The surface that this binder covered was a largely helical patch on a PhyR sigma4 domain-containing protein from Xaviernesmea. Methionine, valine and leucine side chains made much of it oily, with charged groups alongside. The structures and binding effects that follow all came from computation rather than measurement, and they may be mistaken.

The target sequence was: MHPAADSQNFMKDLVALLPRLRRFAMTLCPSAKAADEMVGAVSLRALAHGQPAADIRLDAWVYRLMRALRQESLVLAPESQSIEAAARIIPLPSGSSAAFLLVNVEKFSYEVAADILGIPHEAVMRQVAEARMSFAAQETKTFEKRA

The starting design, a 66-residue minibinder, was: SVAAIALKIFQAYLRLGGPKMSEEDAERMIDAILAVFFDDKDSEEYKKARRQMLKAYKRYKRRYRR

Structure prediction before any mutation:
């Protein structure tokens, strides 16, 4: 990275990604606070790295960084005990919700989503299907829930 | 807090491109970052975070003014 204009474009592109990064982080983290901290950590890591090679898709690359940070978090707190428990109404595997967001919301191909998540294409297809069924069940439950 | 996260992100941007960043560009970037973490730009929390980030910008510019 050398031209000043490219550096400013990189920064603008990263700032523009922040809302999308937050949505992705929410699929990976148990709370909004944890997701916001992850968005901060990913942003710092991407800025420290600098602009990736011109042939690398920036958004997919940053999403890969976020998935990598999620894995680091799990290693650093290996019995991150009781994670799924009482969190949200969704004890979904973070991969299933993440896969659904990448494919159905972000409109990435299954191949790009698989690359982001670091899993086989077939696993992405399976996780998207699982998440779709789980979201449908939760939407019905939330809609029907009485005070 | 989300304000602290927003400030850290902005400070990292300042280190990367700050010498060339005009105050107008800084304000646009600050508001873009804050919009991610705050639902209401009229809230006192938003305004406080915004002031802190502008203060960081001005300290940075003073240090690297040329």

The binder's first helix laid Ile5, Ile9, Ala12, Tyr13 and Leu16 against the target, with Tyr13 hydrogen-bonded to the backbone of target Val15. Its second helix contributed Met29, Val36 and Phe37. Each step altered the incumbent, the best design so far, and was compared with it.

The first step combined V36W and F37L in the second helix. Val36 had rested on target Leu18, Pro19 and Arg22, and Phe37 on target Asp36 and Val39. Computed binding went down sharply, and the variant could not be placed reliably on the target. Tryptophan may have been too bulky, or leucine a poor stand-in for the ring.

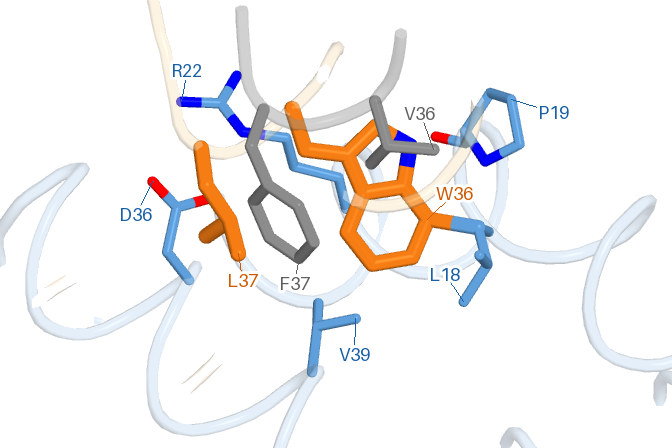
V36W and F37L near target Leu18, Pro19, Arg22, Asp36 and Val39, with old side chains gray, new ones orange and target residues blue. Throughout, dashed lines are the polar contacts of just the one model drawn; only those that persist from model to model count as bonds in the text.

Next came I9Q and F37D. In the first helix, Ile9 had lain against target Gly40 and Ser43, while Phe37 had covered target Asp36 and Val39. This variant was expected to be a far weaker binder, with no trustworthy pose. Both substitutions made hydrophobic contacts polar, and the new aspartate may have been repelled by the target's Asp36.

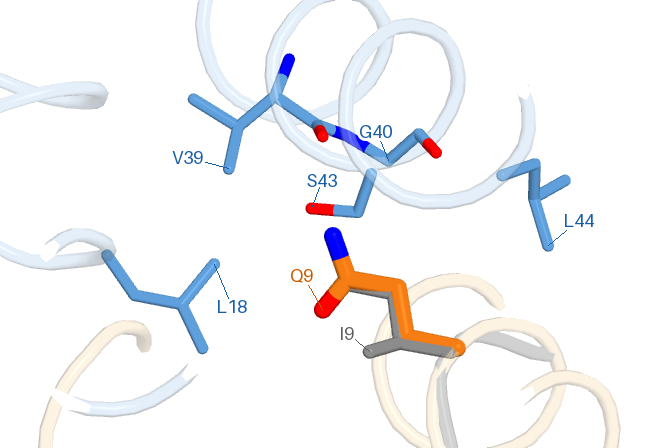
I9Q overlaid on the incumbent's pose, near target Gly40 and Ser43.

Step three paired L16I with F37M, replacing a leucine that touched target Phe10 and Met11, along with the same phenylalanine. The pair was expected to hurt badly, and the binder's position became uncertain. Both residues stayed hydrophobic, which suggested that shape mattered at one or both sites.

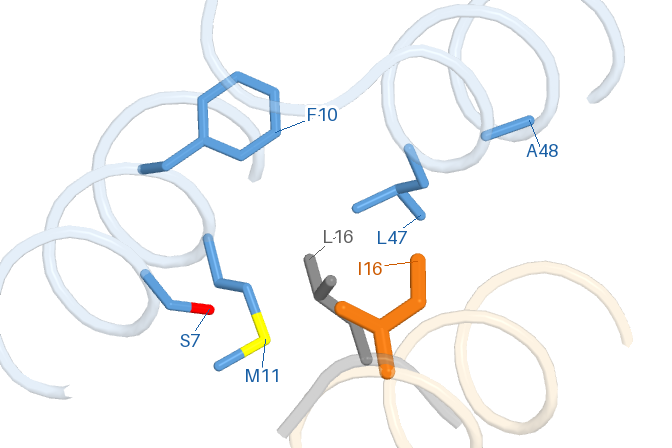
L16I overlaid on the incumbent's pose, near target Phe10, Met11 and Leu47.

K8R then replaced a first-helix lysine that only grazed target Leu44. Computed binding stayed about level, and the incumbent remained. Arginine grazed Leu44 too, although binder Phe37 lost touch with target Val39. One long, positive side chain seemed as acceptable as another here.

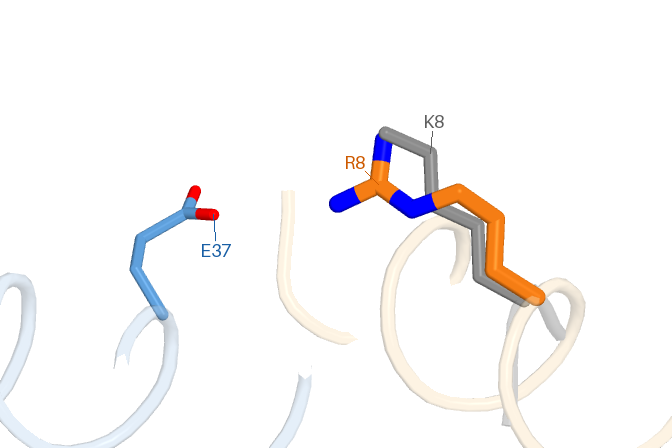
K8R with target Glu37.

In step five, I5V changed the first-helix residue lying against target Asp36 and Glu37. The result was expected to be a weaker binder, and its placement was unreliable. Valine is one carbon shorter, so isoleucine's reach toward the carbon portions of those acidic side chains probably mattered.

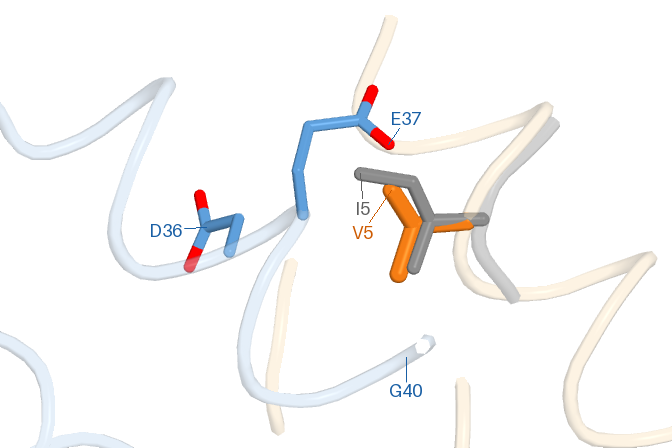
I5V beside target Asp36, Glu37 and Gly40.

K20L and F37H followed. Lys20, in the binder's loop, had touched target Ala4, and Phe37 had again been on target Asp36 and Val39. Computed binding went down steeply, leaving no dependable model of the complex. Histidine's smaller, more polar ring may have covered Val39 poorly, though the loop substitution could also have contributed.

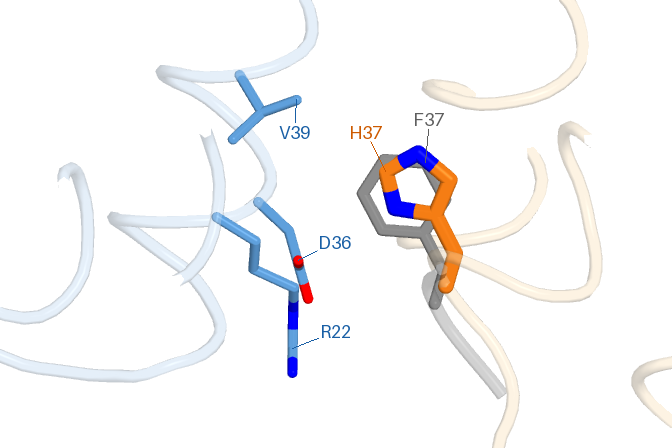
F37H near target Arg22, Asp36 and Val39.

Step seven brought L14A and L16Y to the first helix. Binder Leu14 had made no lasting target contact, whereas Leu16 had met target Phe10 and Met11. Computed binding went up, and this became the incumbent. Ala14 stayed out of the interface, but Tyr16 kept the leucine's partners and added target Ser7 and Leu47. Binder Lys8 and Ala12 settled onto target Leu44, and binder Met21 onto target Met11, while binder Val2 left target Asp36. The broad ring plausibly covered more oily surface, although neither substitution was tested alone.

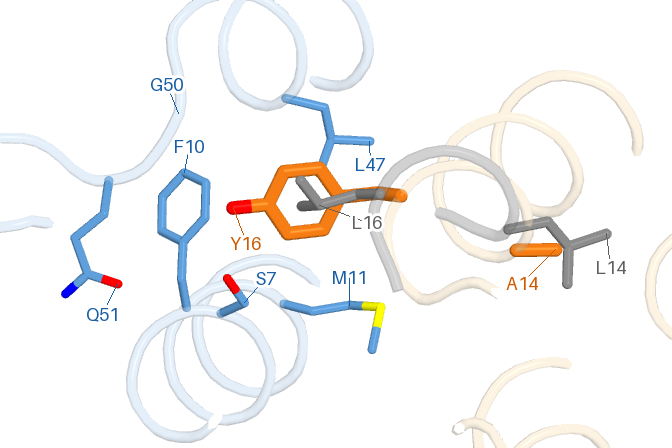
L16Y and L14A, with target Ser7, Phe10, Met11 and Leu47.

On that background, K8L and V36D replaced the lysine now resting on target Leu44 and the valine on target Leu18, Pro19 and Arg22. Together they were expected to hurt severely, and no convincing pose emerged. Aspartate might have paired with Arg22, but holding a charge against Leu18 and Pro19 was probably costly. The effect of the new leucine could not be separated out.

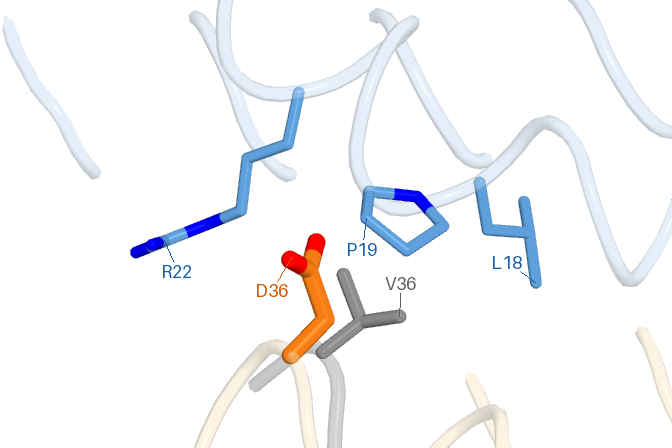
V36D overlaid on the incumbent's pose, near target Leu18, Pro19 and Arg22.

Step nine tried A12M and V36R. Ala12 had sat against target Leu44, and Val36 in its site beside target Leu18, Pro19 and Arg22. A much weaker binder was predicted, with no settled position on the target. Both side chains grew considerably and may not have fitted, and arginine also brought a positive charge toward the target's Arg22.

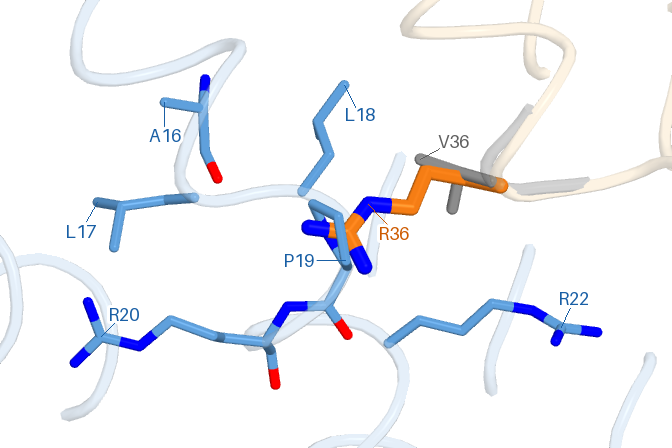
V36R overlaid on the incumbent's pose, near target Leu18, Pro19 and Arg22.

Y13H and I33R altered both helices. Tyr13 had nestled among target Met11, Leu14, Val15 and Leu47, and Ile33 had leaned on target Leu18. Computed binding went down a long way, and the pose was in doubt. A smaller polar ring and a charged side chain both seemed ill suited to such hydrophobic neighbours.

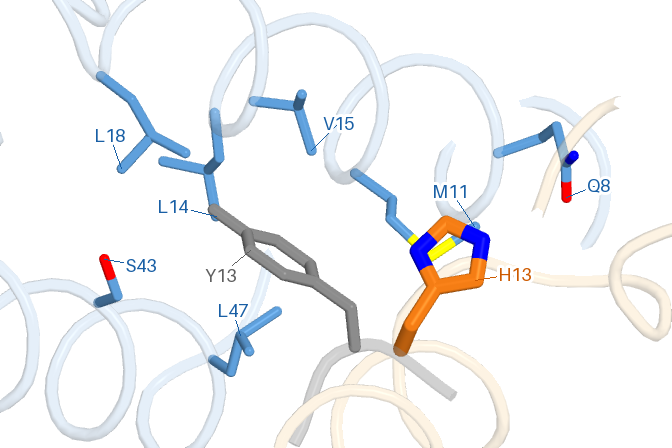
Y13H overlaid on the incumbent's pose, among target Met11, Leu14, Val15 and Leu47.

Step eleven made V36L alone, at the valine touching target Leu18, Pro19 and Arg22. The substitution was expected to hurt. Leucine kept Leu18 and Pro19 but lost Arg22. Meanwhile binder Tyr13 gained target Ser43, and binder Lys8 came off target Leu44. The longer side chain may have nudged the binder out of its seat, suggesting that hydrophobicity alone was not enough here.

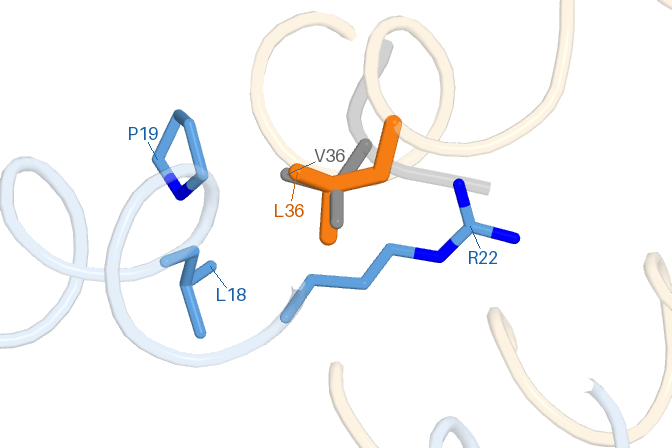
V36L beside target Leu18, Pro19 and Arg22.

Then came Y16R and A32S. Tyr16 had spanned target Ser7, Phe10, Met11 and Leu47, while Ala32 in the second helix had just brushed target Val15. Computed binding went down. Ser32 remained as marginal as the alanine. Arg16 held Met11 and Leu47 and hydrogen-bonded to the Leu47 backbone, but gave up Ser7 and Phe10. Binder Ala12 and Met21 also lost their contacts with target Leu44 and Met11, respectively. The hydrogen bond apparently did not repay the lost packing.

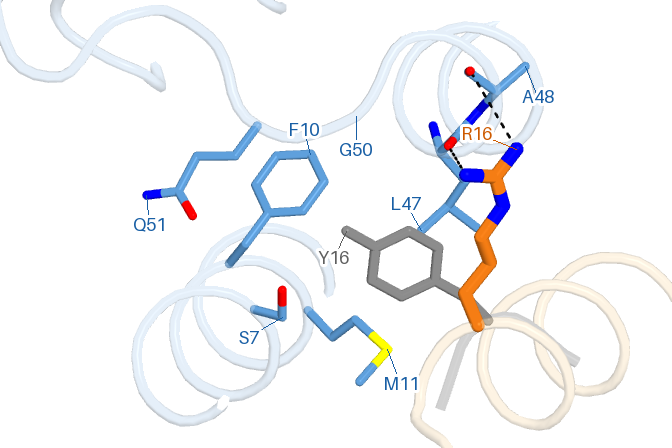
Y16R with target Ser7, Phe10, Met11 and Leu47.

In step thirteen, A12G and D25L replaced the alanine on target Leu44 and a second-helix aspartate that scarcely reached target Gln8. This design was expected to be a stronger binder and took over as incumbent. Gly12 only skimmed target Leu44 and Leu47, while Leu25 rested against Gln8. Binder Tyr13 regained its hydrogen bond to the target's Val15 backbone, and the backbone of binder Val36 formed one with target Arg22. Less favourably, binder Arg28 approached the similarly charged target Lys12. Leucine may have added useful packing, or glycine may have let the helix settle closer, but the credit could not be divided.

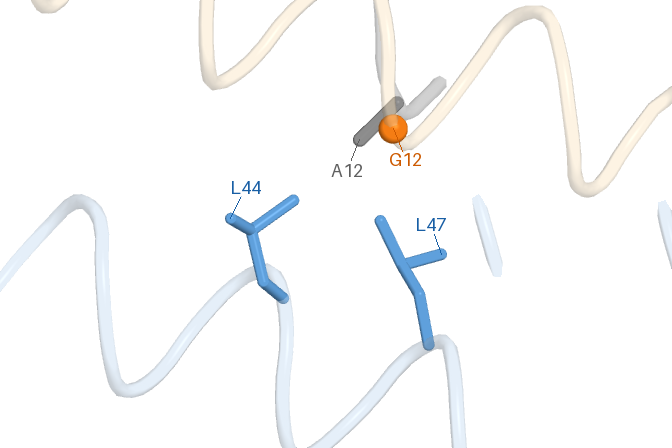
A12G beside target Leu44 and Leu47.

V36T came next, changing the valine that lay on target Leu18 and Pro19 and bonded through its backbone to target Arg22. It was expected to help, and it was carried forward. Thr36 lay against Leu18 and Arg22, without the Pro19 contact or the backbone hydrogen bond. Binder Ile33 gained target Val15, and binder Phe37 touched target Val39 again. Threonine has valine's compact, branched shape but swaps a methyl for a hydroxyl, which may have suited a site between oily and charged neighbours.

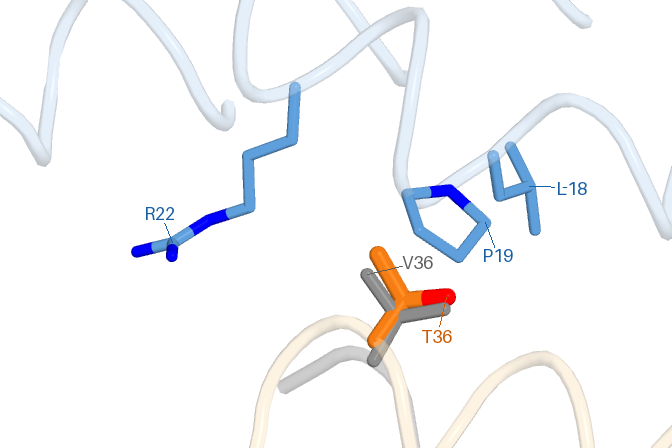
V36T beside target Leu18, Pro19 and Arg22.

Step fifteen combined I9N and Y13W. Ile9 had covered target Gly40 and Ser43, and Tyr13 had sat among target Met11, Leu14, Val15 and Leu47, bonded to the Val15 backbone. Computed binding went down heavily, with no credible placement. Asparagine removed hydrophobic surface, while tryptophan added bulk and lacked tyrosine's hydroxyl. Either could have been responsible.

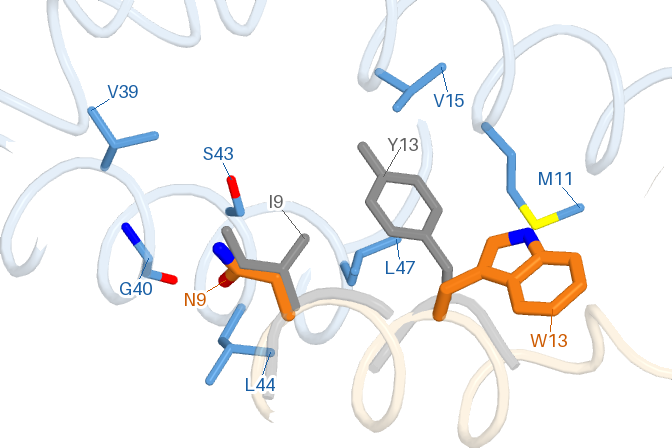
Y13W and I9N overlaid on the incumbent's pose, near target Met11, Val15, Gly40, Ser43 and Leu47.

K20H and I33G replaced the loop lysine, by then just within reach of target Gln8, and the isoleucine on target Val15 and Leu18. The variant was expected to be a far weaker binder, and its pose could not be trusted. Glycine seemed the likelier cause, since it removed a packing side chain and tends to loosen helices.

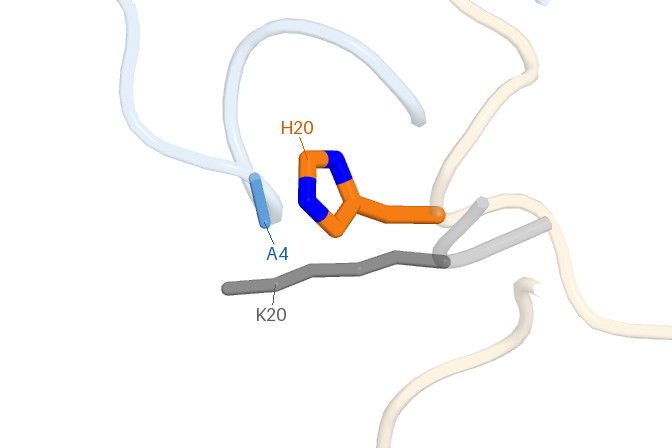
K20H overlaid on the incumbent's pose, with target Ala4.

Step seventeen introduced I5W and I9Y, where the isoleucines had met target Asp36 and Glu37, and target Gly40 and Ser43, respectively. These substitutions were expected to hurt greatly, and no reliable complex was obtained. Large rings on successive helical turns probably crowded the target's own helix.

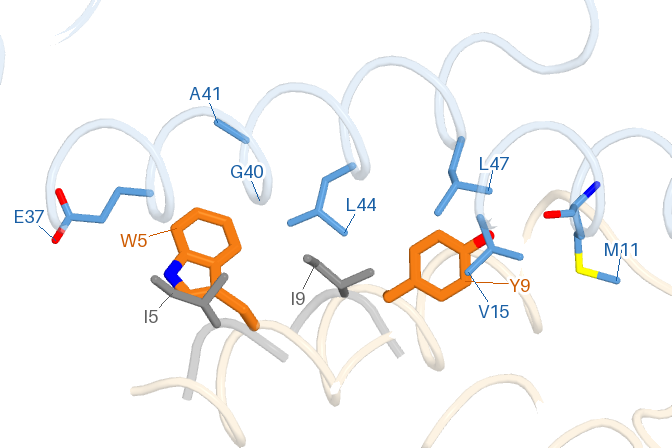
I9Y and I5W overlaid on the incumbent's pose, near target Glu37, Gly40 and Leu44.

The best design overall was therefore the one from step fourteen, carrying A12G, L14A, L16Y, D25L and V36T. It was predicted to bind far more strongly than the starting design, and its interface was modelled with confidence.

Its sequence was: SVAAIALKIFQGYARYGGPKMSEELAERMIDAILATFFDDKDSEEYKKARRQMLKAYKRYKRRYRR

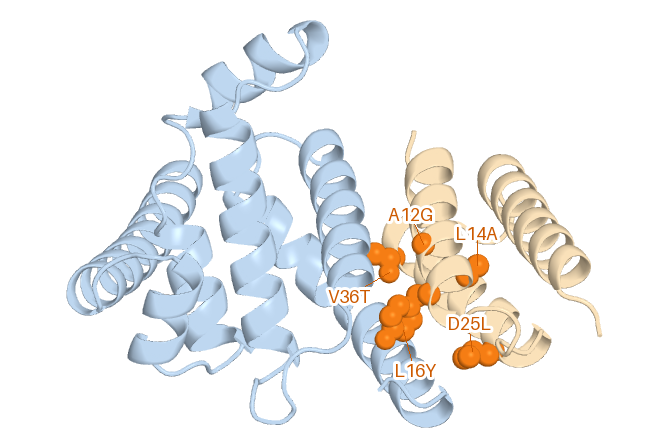
The final complex, with the target pale blue, the binder pale orange and side chains that differ from the start as orange spheres.

What the predictions favoured against this target was closely fitted hydrophobic packing. On the binder's first helix, that meant isoleucine at position 5 against target Asp36 and Glu37, and at position 9 over target Gly40 and Ser43. It also meant tyrosines at 13 and 16 over the patch around target Met11 and Leu47, with Tyr13 bonding to the target's Val15 backbone. Position 12 was best left small, and position 8 accepted lysine or arginine.

On the second helix, the favoured design placed Leu25 against target Gln8 and Lys12, Met29 and Ile33 over target Val15, and Phe37 on target Asp36 and Val39. At binder position 36, beside target Leu18 and Arg22, the preference was for a small branched side chain, with threonine ahead of valine and valine ahead of leucine.

The predictions argued against shortening binder Ile5, adding bulk at binder position 36, and putting charges on the oily patch. They also discouraged replacing binder Ile9, Tyr13, Ile33 or Phe37, though that evidence came entirely from paired substitutions.